# A helical minibinder against a hemerythrin-like domain

A single phenylalanine stands out among the acidic and small nonpolar side chains at this helical site. The target is a hemerythrin-like domain-containing protein from Mariprofundus erugo, and the binder is a 75-residue miniprotein that meets it with two helices. All structures and binding outcomes here are computed, and none comes from experiment.

Target sequence: MRNTPWTIEWSDELSMHNQEIDAEHKHFIQMVNEFNHEVTSKQHDKNEIVRIMGFILEDAAVHFANEELLFVENHFPLAMEHAEIHEQLLNKLEGVLKELKASNYSQEWVDLGGEIKNALIDHILNHDTQYIDYLRTE

Starting binder: QSEIDRAIERLEVLIPRAEAAYEAAKAASGASSPEAKILERILRTLTSLLIYLKIWRMRLERRRRRSSSSSSSSQ

In silico complex, binder last:
């Protein structure tokens, strides 16, 4: 089966009922979609792919720090456990960037994009939902 | 780039908040508490990233100025 481009579309299922967090998740989704668009394009521009992934890693680091600050400010009881999950995700994203820099195979870039998508969606739906009642602003 | 400017703006808001939360956590629960340790790691990460991004922005601005000038030497 050929690589068909995917796009993560926002849905209310992804909402954490916090306007600031939702805006950050939407921005992260936008960058992951941009990554997938580039890796599935005919041009396969490695420099652009690496640049986009660098912004994804940077944005994730700032986003996770903001969530963790909110956890402490709002007394989220699983703050430490959630911070450990964030660290594992950052290590994964850093590994993806390293593999992108080392690889010249566009199929590997596409596969790495899928790994980022699945990790993001899984984290939002299975882990971020734990903090809704502590960080809700809506 | 607009992404770099966005990130710097976010960090300049987040760092003072994290500093205040860190001092409050130390006062309430001590420097060894889980809350204080989370905030200390956050502050280390955010301050390092802010420095990195400001340097990156400065390098991009210098590159842009050289590209628009016919006589400037690059250094």
């Amino acid at each position: 089966m050929r690589n068909t481009p995917w796009t993560i579309e926002w849905s209310d299922e992804l909402s954490m009922h916090n306007q600031e967090i939702d805006a950050e998740h939407k921005h992260f989704i936008q960058m992951v979609n941009e990554f997938n668009h580039e890796v599935t394009s005919k041009q396969h521009d490695k420099n652009e792919i690496v640049r986009i992934m660098g912004f994804i890693l940077e944005d994730a680091a700032v986003h996770f720090a903001n969530e963790e600050l909110l956890f402490v400010e709002n007394h989220f009881p699983l703050a430490m456990e959630h911070a450990e999950i964030h660290e594992q995700l950052l290590n994964k994203l850093e590994g993806v960037l390293k593999e992108l820099k080392a690889s010249n195979y566009s199929q590997e870039w596409v596969d790495l994009g899928g790994e980022i998508k699945n990790a993001l969606i899984d984290h939002i739906l299975n882990h971020d939902t734990q903090y809704i009642d502590y960080l809700r602003t809506e | 780039q607009s992404e770099i400017d966005r990130a710097i703006e976010r960090l300049e808001v987040l760092i003072p908040r994290a500093e205040a939360a860190y001092e409050a956590a130390k006062a309430a629960s001590g420097a060894s508490s889980p809350e204080a340790k989370i905030l200390e790691r956050i502050l280390r990460t955010l301050t390092s990233l802010l420095i990195y991004l400001k340097i990156w922005r400065m390098r991009l601005e210098r590159r842009r100025r050289r590209s628009s000038s016919s006589s400037s030497s690059s250094q």

The binder's first helix runs from target F55 and H27 past V62 to L69 and E73. Its second returns from target M80 and V72 past A65 to F55. Each trial is compared with the baseline, the best design so far. Substitutions always refer to the binder.

## 1. I38->F, W56->R

With I38->F and W56->R applied, predicted binding is enhanced. On the second helix, F38 keeps the isoleucine's contacts with target V72, A79 and M80 and extends to E68 and A83. R56 trades packing against target F55 for a salt bridge to E58. A broad ring on a largely nonpolar patch and a cation beside an acid could both help. Both carry forward into the baseline.

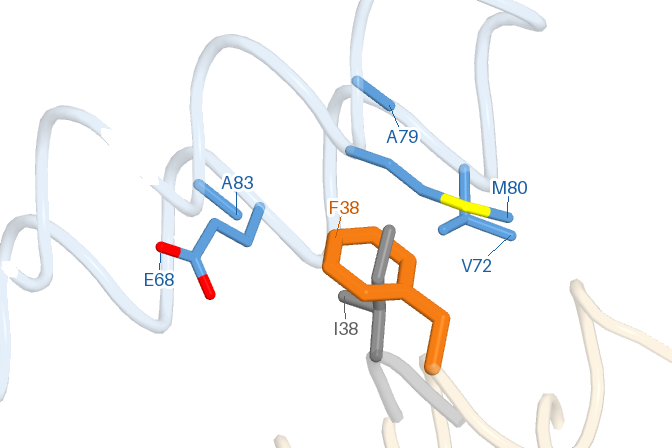
I38->F beside target E68, V72, A79, M80 and A83, with the old side chain gray, the new one orange and target residues blue. Throughout, dashed lines are the polar contacts of just the one model drawn; some don't hold up in repeat predictions, and the text doesn't count them.

## 2. I4->V, A7->G, E35->K, F38->I

Predicted affinity after I4->V, A7->G, E35->K and F38->I is sharply reduced. Back as isoleucine, position 38 holds only target M80, while V4 and K35 keep their contacts with target F55 and V72. The lost ring is a plausible cause, though glycine may also loosen the first helix. The baseline stands.

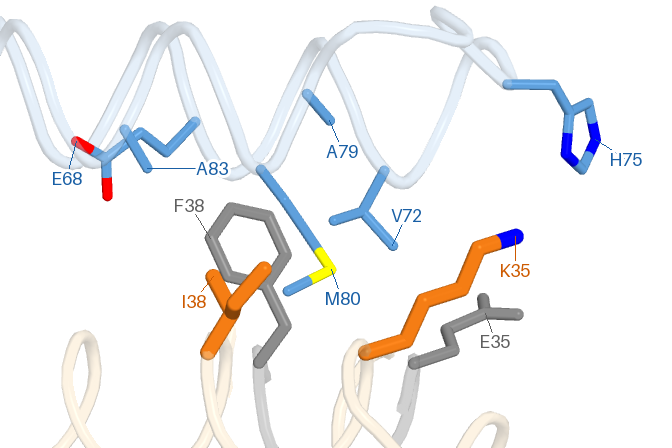
F38->I and E35->K near target E68, V72, H75, A79, M80 and A83.

## 3. I4->R, R10->D, A21->E, E35->A

Carrying I4->R, R10->D, A21->E and E35->A, the binder is predicted to bind far more loosely. D10 gives up the salt bridge to target E24, E21 sits near the like charge of target E73, and A35 leaves target V72. R4 pairs with target E58, but binder R56 loses that pairing. New acids facing an acidic surface probably contribute, and the set is dropped.

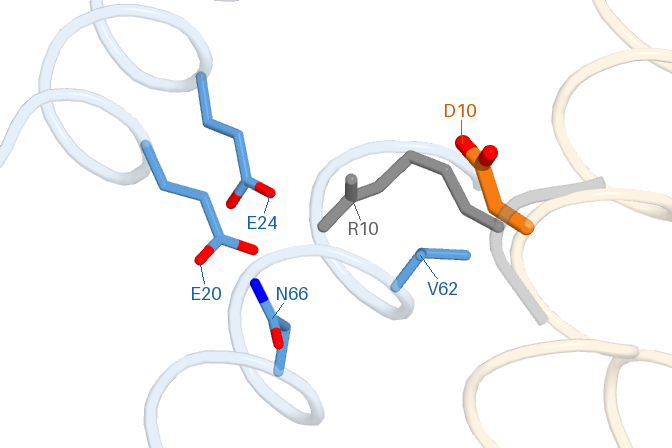
R10->D with target E20, E24, V62 and N66.

## 4. I42->S, L49->K

With I42->S and L49->K in place, modelled binding is much weaker. On the second helix, S42 replaces packing against target E68 with a hydrogen bond and touches A65. Position 49, formerly in marginal contact, now rests a lysine on target V62. Polar groups may be costly along this partly nonpolar stretch. Neither is kept.

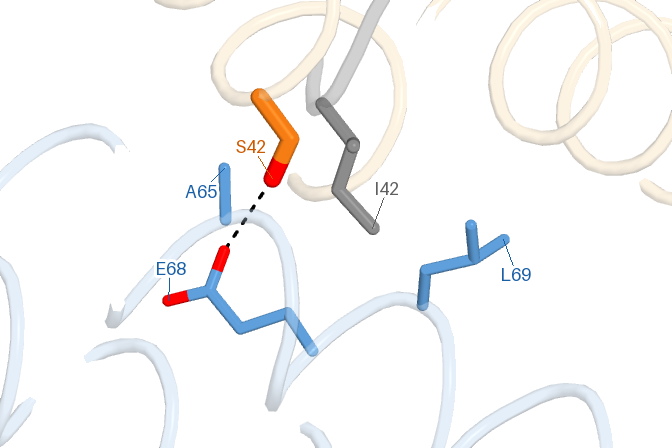
I42->S beside target A65, E68 and L69.

## 5. I4->A, R6->Q, R10->Q, L46->M

Expected affinity after I4->A, R6->Q, R10->Q and L46->M is about unchanged. A4 leaves target F55, Q6 leaves target H27 and D59, and Q10 holds target E24 by a hydrogen bond instead of a salt bridge. M46 adds target L69 to its contact with A65. Neither arginine looks indispensable, although the methionine could mask a cost. The baseline stays.

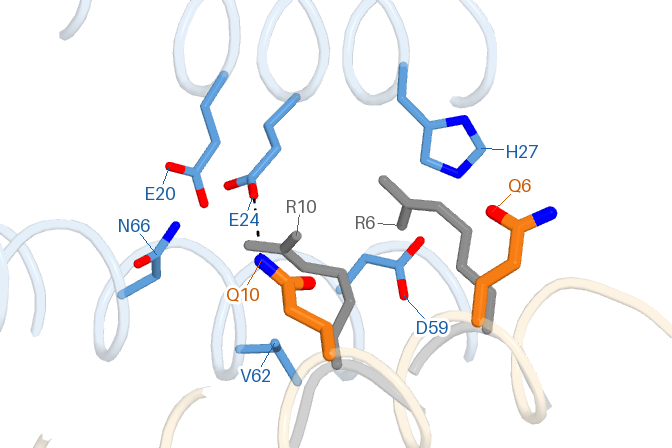
R10->Q and R6->Q facing target E20, E24, H27, D59, V62 and N66.

## 6. E3->F, R17->T

The E3->F and R17->T variant is predicted to hold the target much more loosely. F3 still touches target F55 but loses the hydrogen bond to H27. Farther along the first helix, T17 loses both the packing on target L69 and the salt bridge to E73, presumably because it is short and uncharged. Either change could be responsible, and both are discarded.

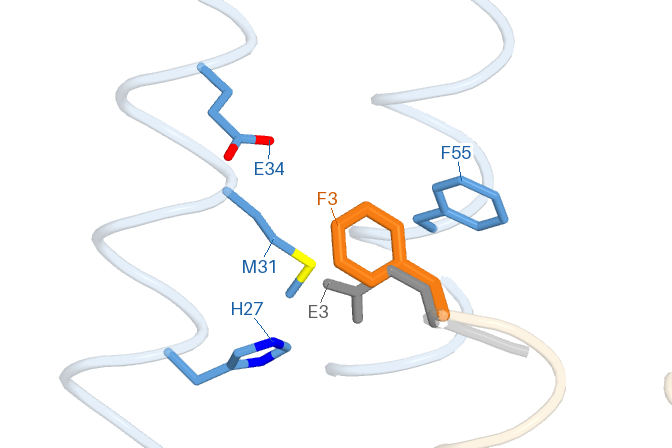
E3->F near target H27, M31, E34 and F55.

## 7. E3->D, R6->A, A7->I, L49->F

With E3->D, R6->A, A7->I and L49->F applied, computed binding is reduced. D3 and A6 both lose target H27, and A6 also loses D59. I7 only grazes the target, while F49 settles against target E58, A61 and V62. That added packing may not repay the first helix's losses, or the ring may fit poorly. The baseline holds.

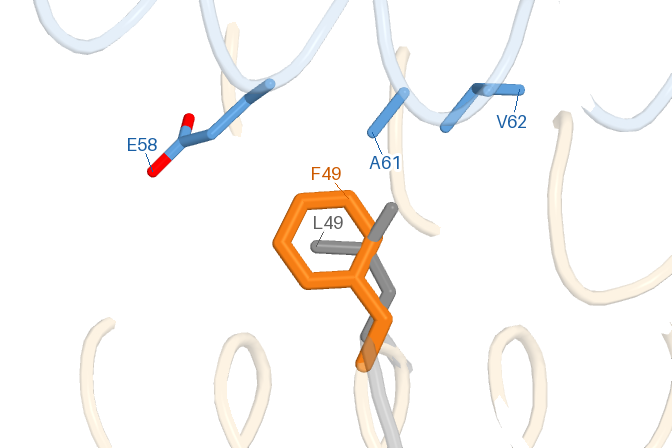
L49->F against target E58, A61 and V62.

## 8. Q1->Y, R17->M

Predicted affinity after Q1->Y and R17->M falls steeply. Y1, at the binder's tip, loses target R51 and F55, and M17 loses target L69 and E73. The R51 hydrogen bond also disappears in trial 5 without evident harm, so suspicion falls on position 17, where methionine offers length but no charge. The pair is rejected.

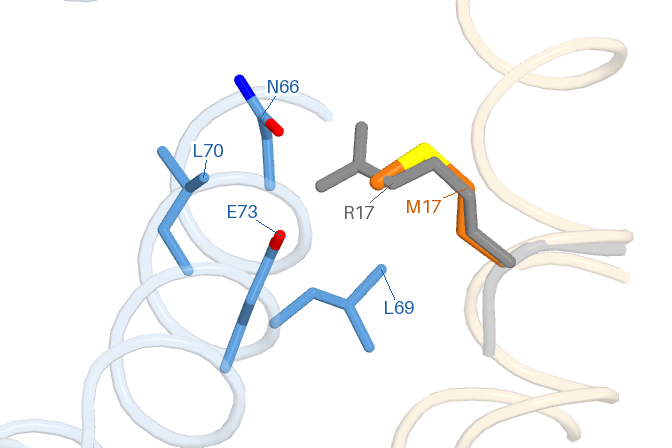
R17->M with target N66, L69, L70 and E73.

## 9. F38->K, Y52->L

For F38->K with Y52->L, the prediction is much looser binding. K38 merely brushes target E68 and A83, abandoning V72, A79 and M80. L52 loses only a faint contact with target E58. The likelier problem is a charged chain on a patch suited to a nonpolar ring. The baseline is retained.

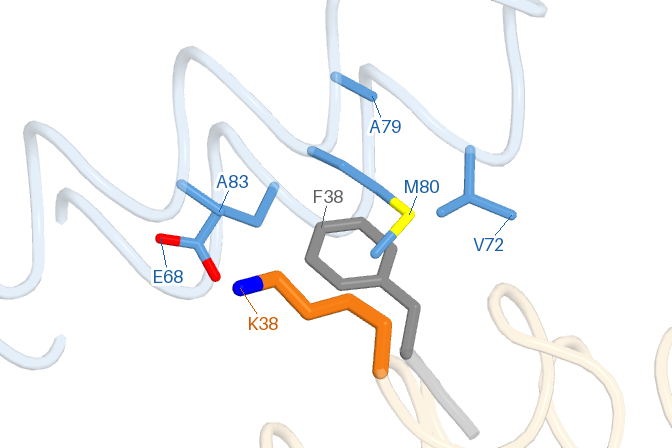
F38->K beside target E68, V72, A79, M80 and A83.

## 10. I4->L, A7->L, L43->I, L53->F

With I4->L, A7->L, L43->I and L53->F applied, predicted binding is roughly maintained. L7 and F53 each gain target V62, L4 slips to the edge of target F55, and position 43 stays out of contact. These nonpolar exchanges seem tolerated together, but none carries forward.

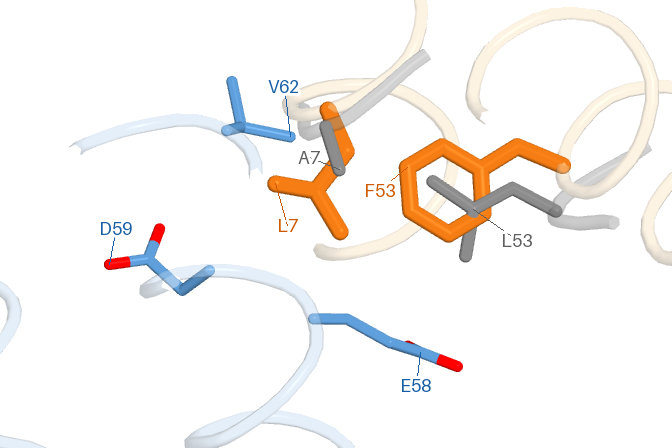
L53->F and A7->L near target E58, D59 and V62.

## 11. Q1->E, R17->Y

Expected affinity after Q1->E and R17->Y is greatly reduced. The complex cannot be placed reliably, so no new contacts can be read. Q1 had reached target R51 and F55, and R17 target L69 and E73. Another setback on removing this arginine suggests that it matters, though it is never changed alone. The baseline stands.

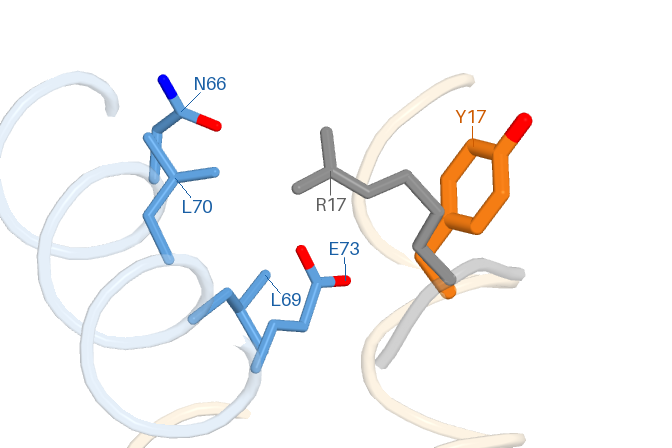
R17->Y with target N66, L69, L70 and E73.

## 12. E3->M, R6->Y, A7->L, S29->E

Given E3->M, R6->Y, A7->L and S29->E, the binder is predicted to bind more tightly. M3 exchanges a hydrogen bond to target H27 for packing across H27, M31 and F55. Y6 stays on target H27 without the salt bridge to D59, which L7 now packs against. E29 makes no steady contact. Broader nonpolar coverage and one less acid near the target are plausible reasons, though no substitution is isolated. All four enter the baseline.

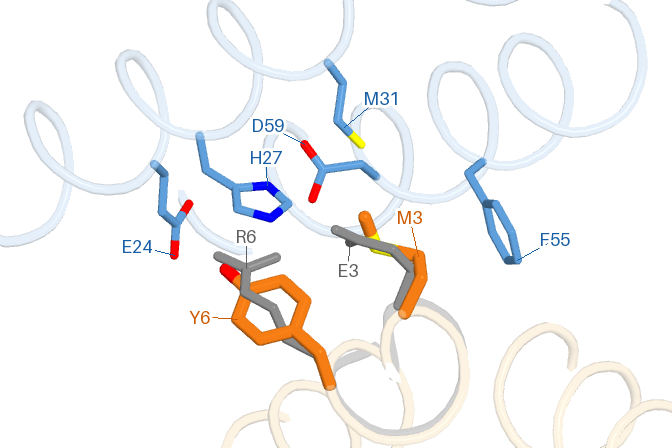
E3->M and R6->Y among target E24, H27, M31, F55 and D59.

## 13. M3->G, L7->F, R10->H, F38->M

With M3->G, L7->F, R10->H and F38->M applied, modelled binding is greatly weakened. G3 gives up target H27, M31 and F55, and M38 loses target A83. H10 keeps a hydrogen bond to target E24 in place of the salt bridge. F7 spreads over target H27, E58, D59 and V62, yet this apparently cannot offset thinner packing at both ends. The set is dropped.

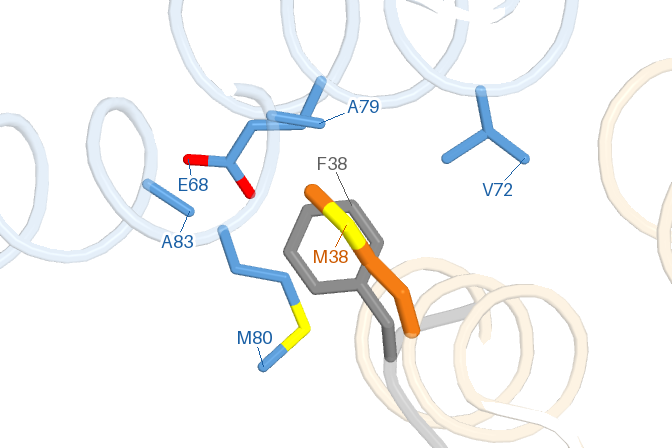
F38->M against target E68, V72, A79, M80 and A83.

## 14. L7->G, L49->F

Predicted affinity after L7->G and L49->F is far lower. G7 leaves target D59, and F49 shifts from target A61 to E58 and V62. Unedited neighbors suffer too: M3 loses target H27 and M31, and I4 loses target F55. Glycine may unsettle the helix, but F49 also appears in the weaker trial 7 and may share the blame. Neither is kept.

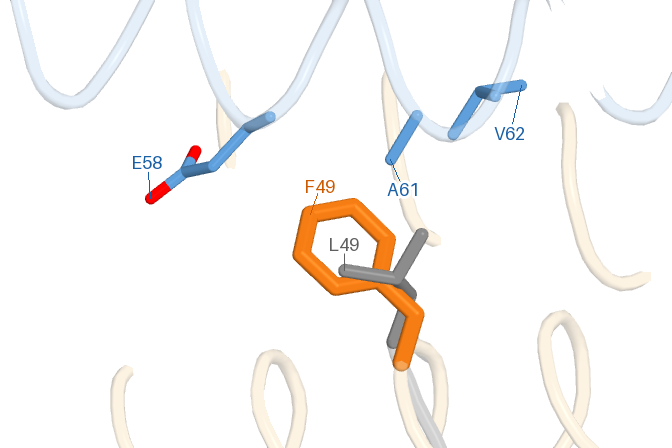
L49->F with target E58, A61 and V62.

## 15. I4->L, L46->Q

The I4->L and L46->Q variant is expected to bind more loosely. L4 preserves the contact with target F55, whereas Q46 only skims target A65 and L69 where leucine had packed against A65. Since L4 and M46 each appear in neutral trials, the polar amide is the likelier cost. The baseline stays.

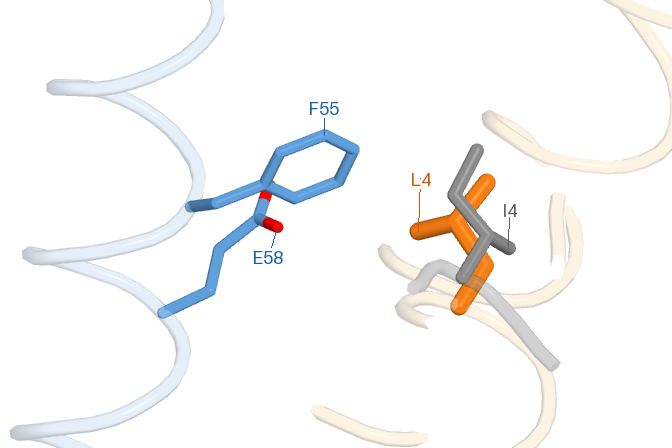
I4->L beside target F55 and E58.

## 16. L7->I, L11->K, L14->F, A18->Q

With L7->I, L11->K, L14->F and A18->Q applied, predicted binding is severely reduced. The original first-helix residues faced target D59, V62, N66 and, faintly, L69, respectively. The variant has no dependable pose, so contacts cannot explain the result, though a lysine facing valine is a reasonable suspect. All four are discarded.

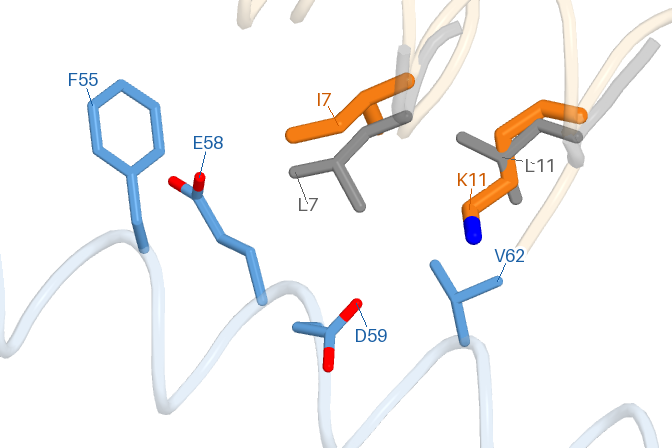
L7->I and L11->K, laid onto the earlier design's pose, near target F55, E58, D59 and V62.

## 17. E35->T, E61->R

Computed affinity after E35->T and E61->R is essentially unchanged. T35 lightly touches target V72 and M80 where glutamate had packed against V72, and binder position 61 remains off the interface. Both positions appear permissive, and the baseline is retained.

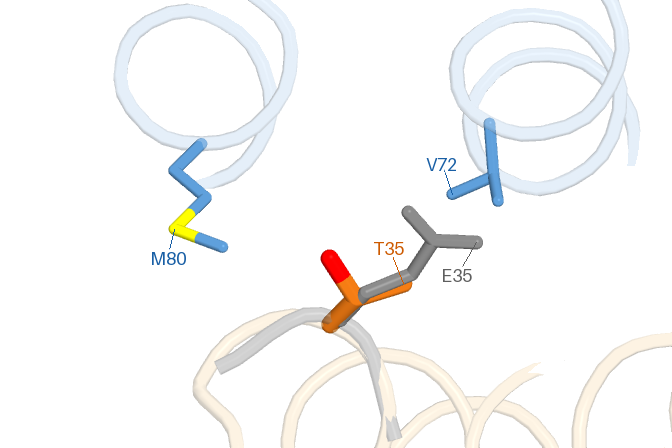
E35->T near target V72 and M80.

## The resulting design

The best design comes from trial 12 and combines E3->M, R6->Y, A7->L, S29->E, I38->F and W56->R. It is predicted to bind far better than the start, with a confidently modelled interface.

Final binder: QSMIDYLIERLEVLIPRAEAAYEAAKAAEGASSPEAKFLERILRTLTSLLIYLKIRRMRLERRRRRSSSSSSSSQ

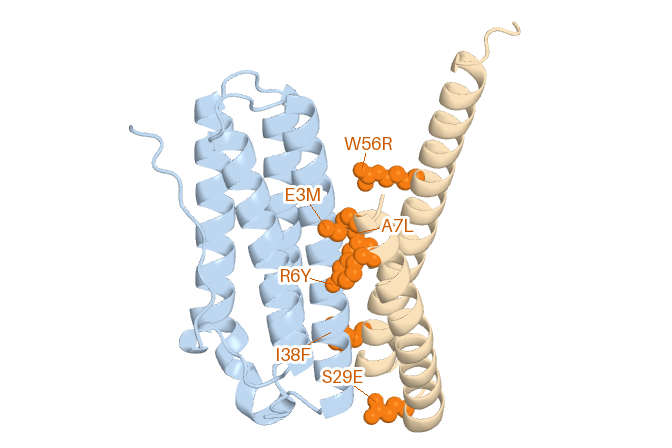
The final complex, with the target pale blue, the binder pale orange and side chains that differ from the start as orange spheres.

## What this target wants

The predictions favor nonpolar packing at both ends of the site: binder F38 over target V72, A79, M80 and A83, and binder M3, Y6 and L7 around target H27, M31, F55 and D59. Between them, they favor nonpolar side chains at binder positions 11, 42, 46 and 49, facing target A61, V62, A65 and E68.

Among charged positions, binder R17 has the strongest support, and in the final model it bridges target E20 and E73, hydrogen-bonds to N66 and packs on L69. Binder R56 suits target E58, while binder position 10 appears to accept arginine or glutamine opposite target E24.

The predictions disfavor new acids facing this acidic surface, glycine in the first helix, polar residues in the central packing, and phenylalanine at binder position 49. Every trial combines substitutions, so each of these preferences remains an inference.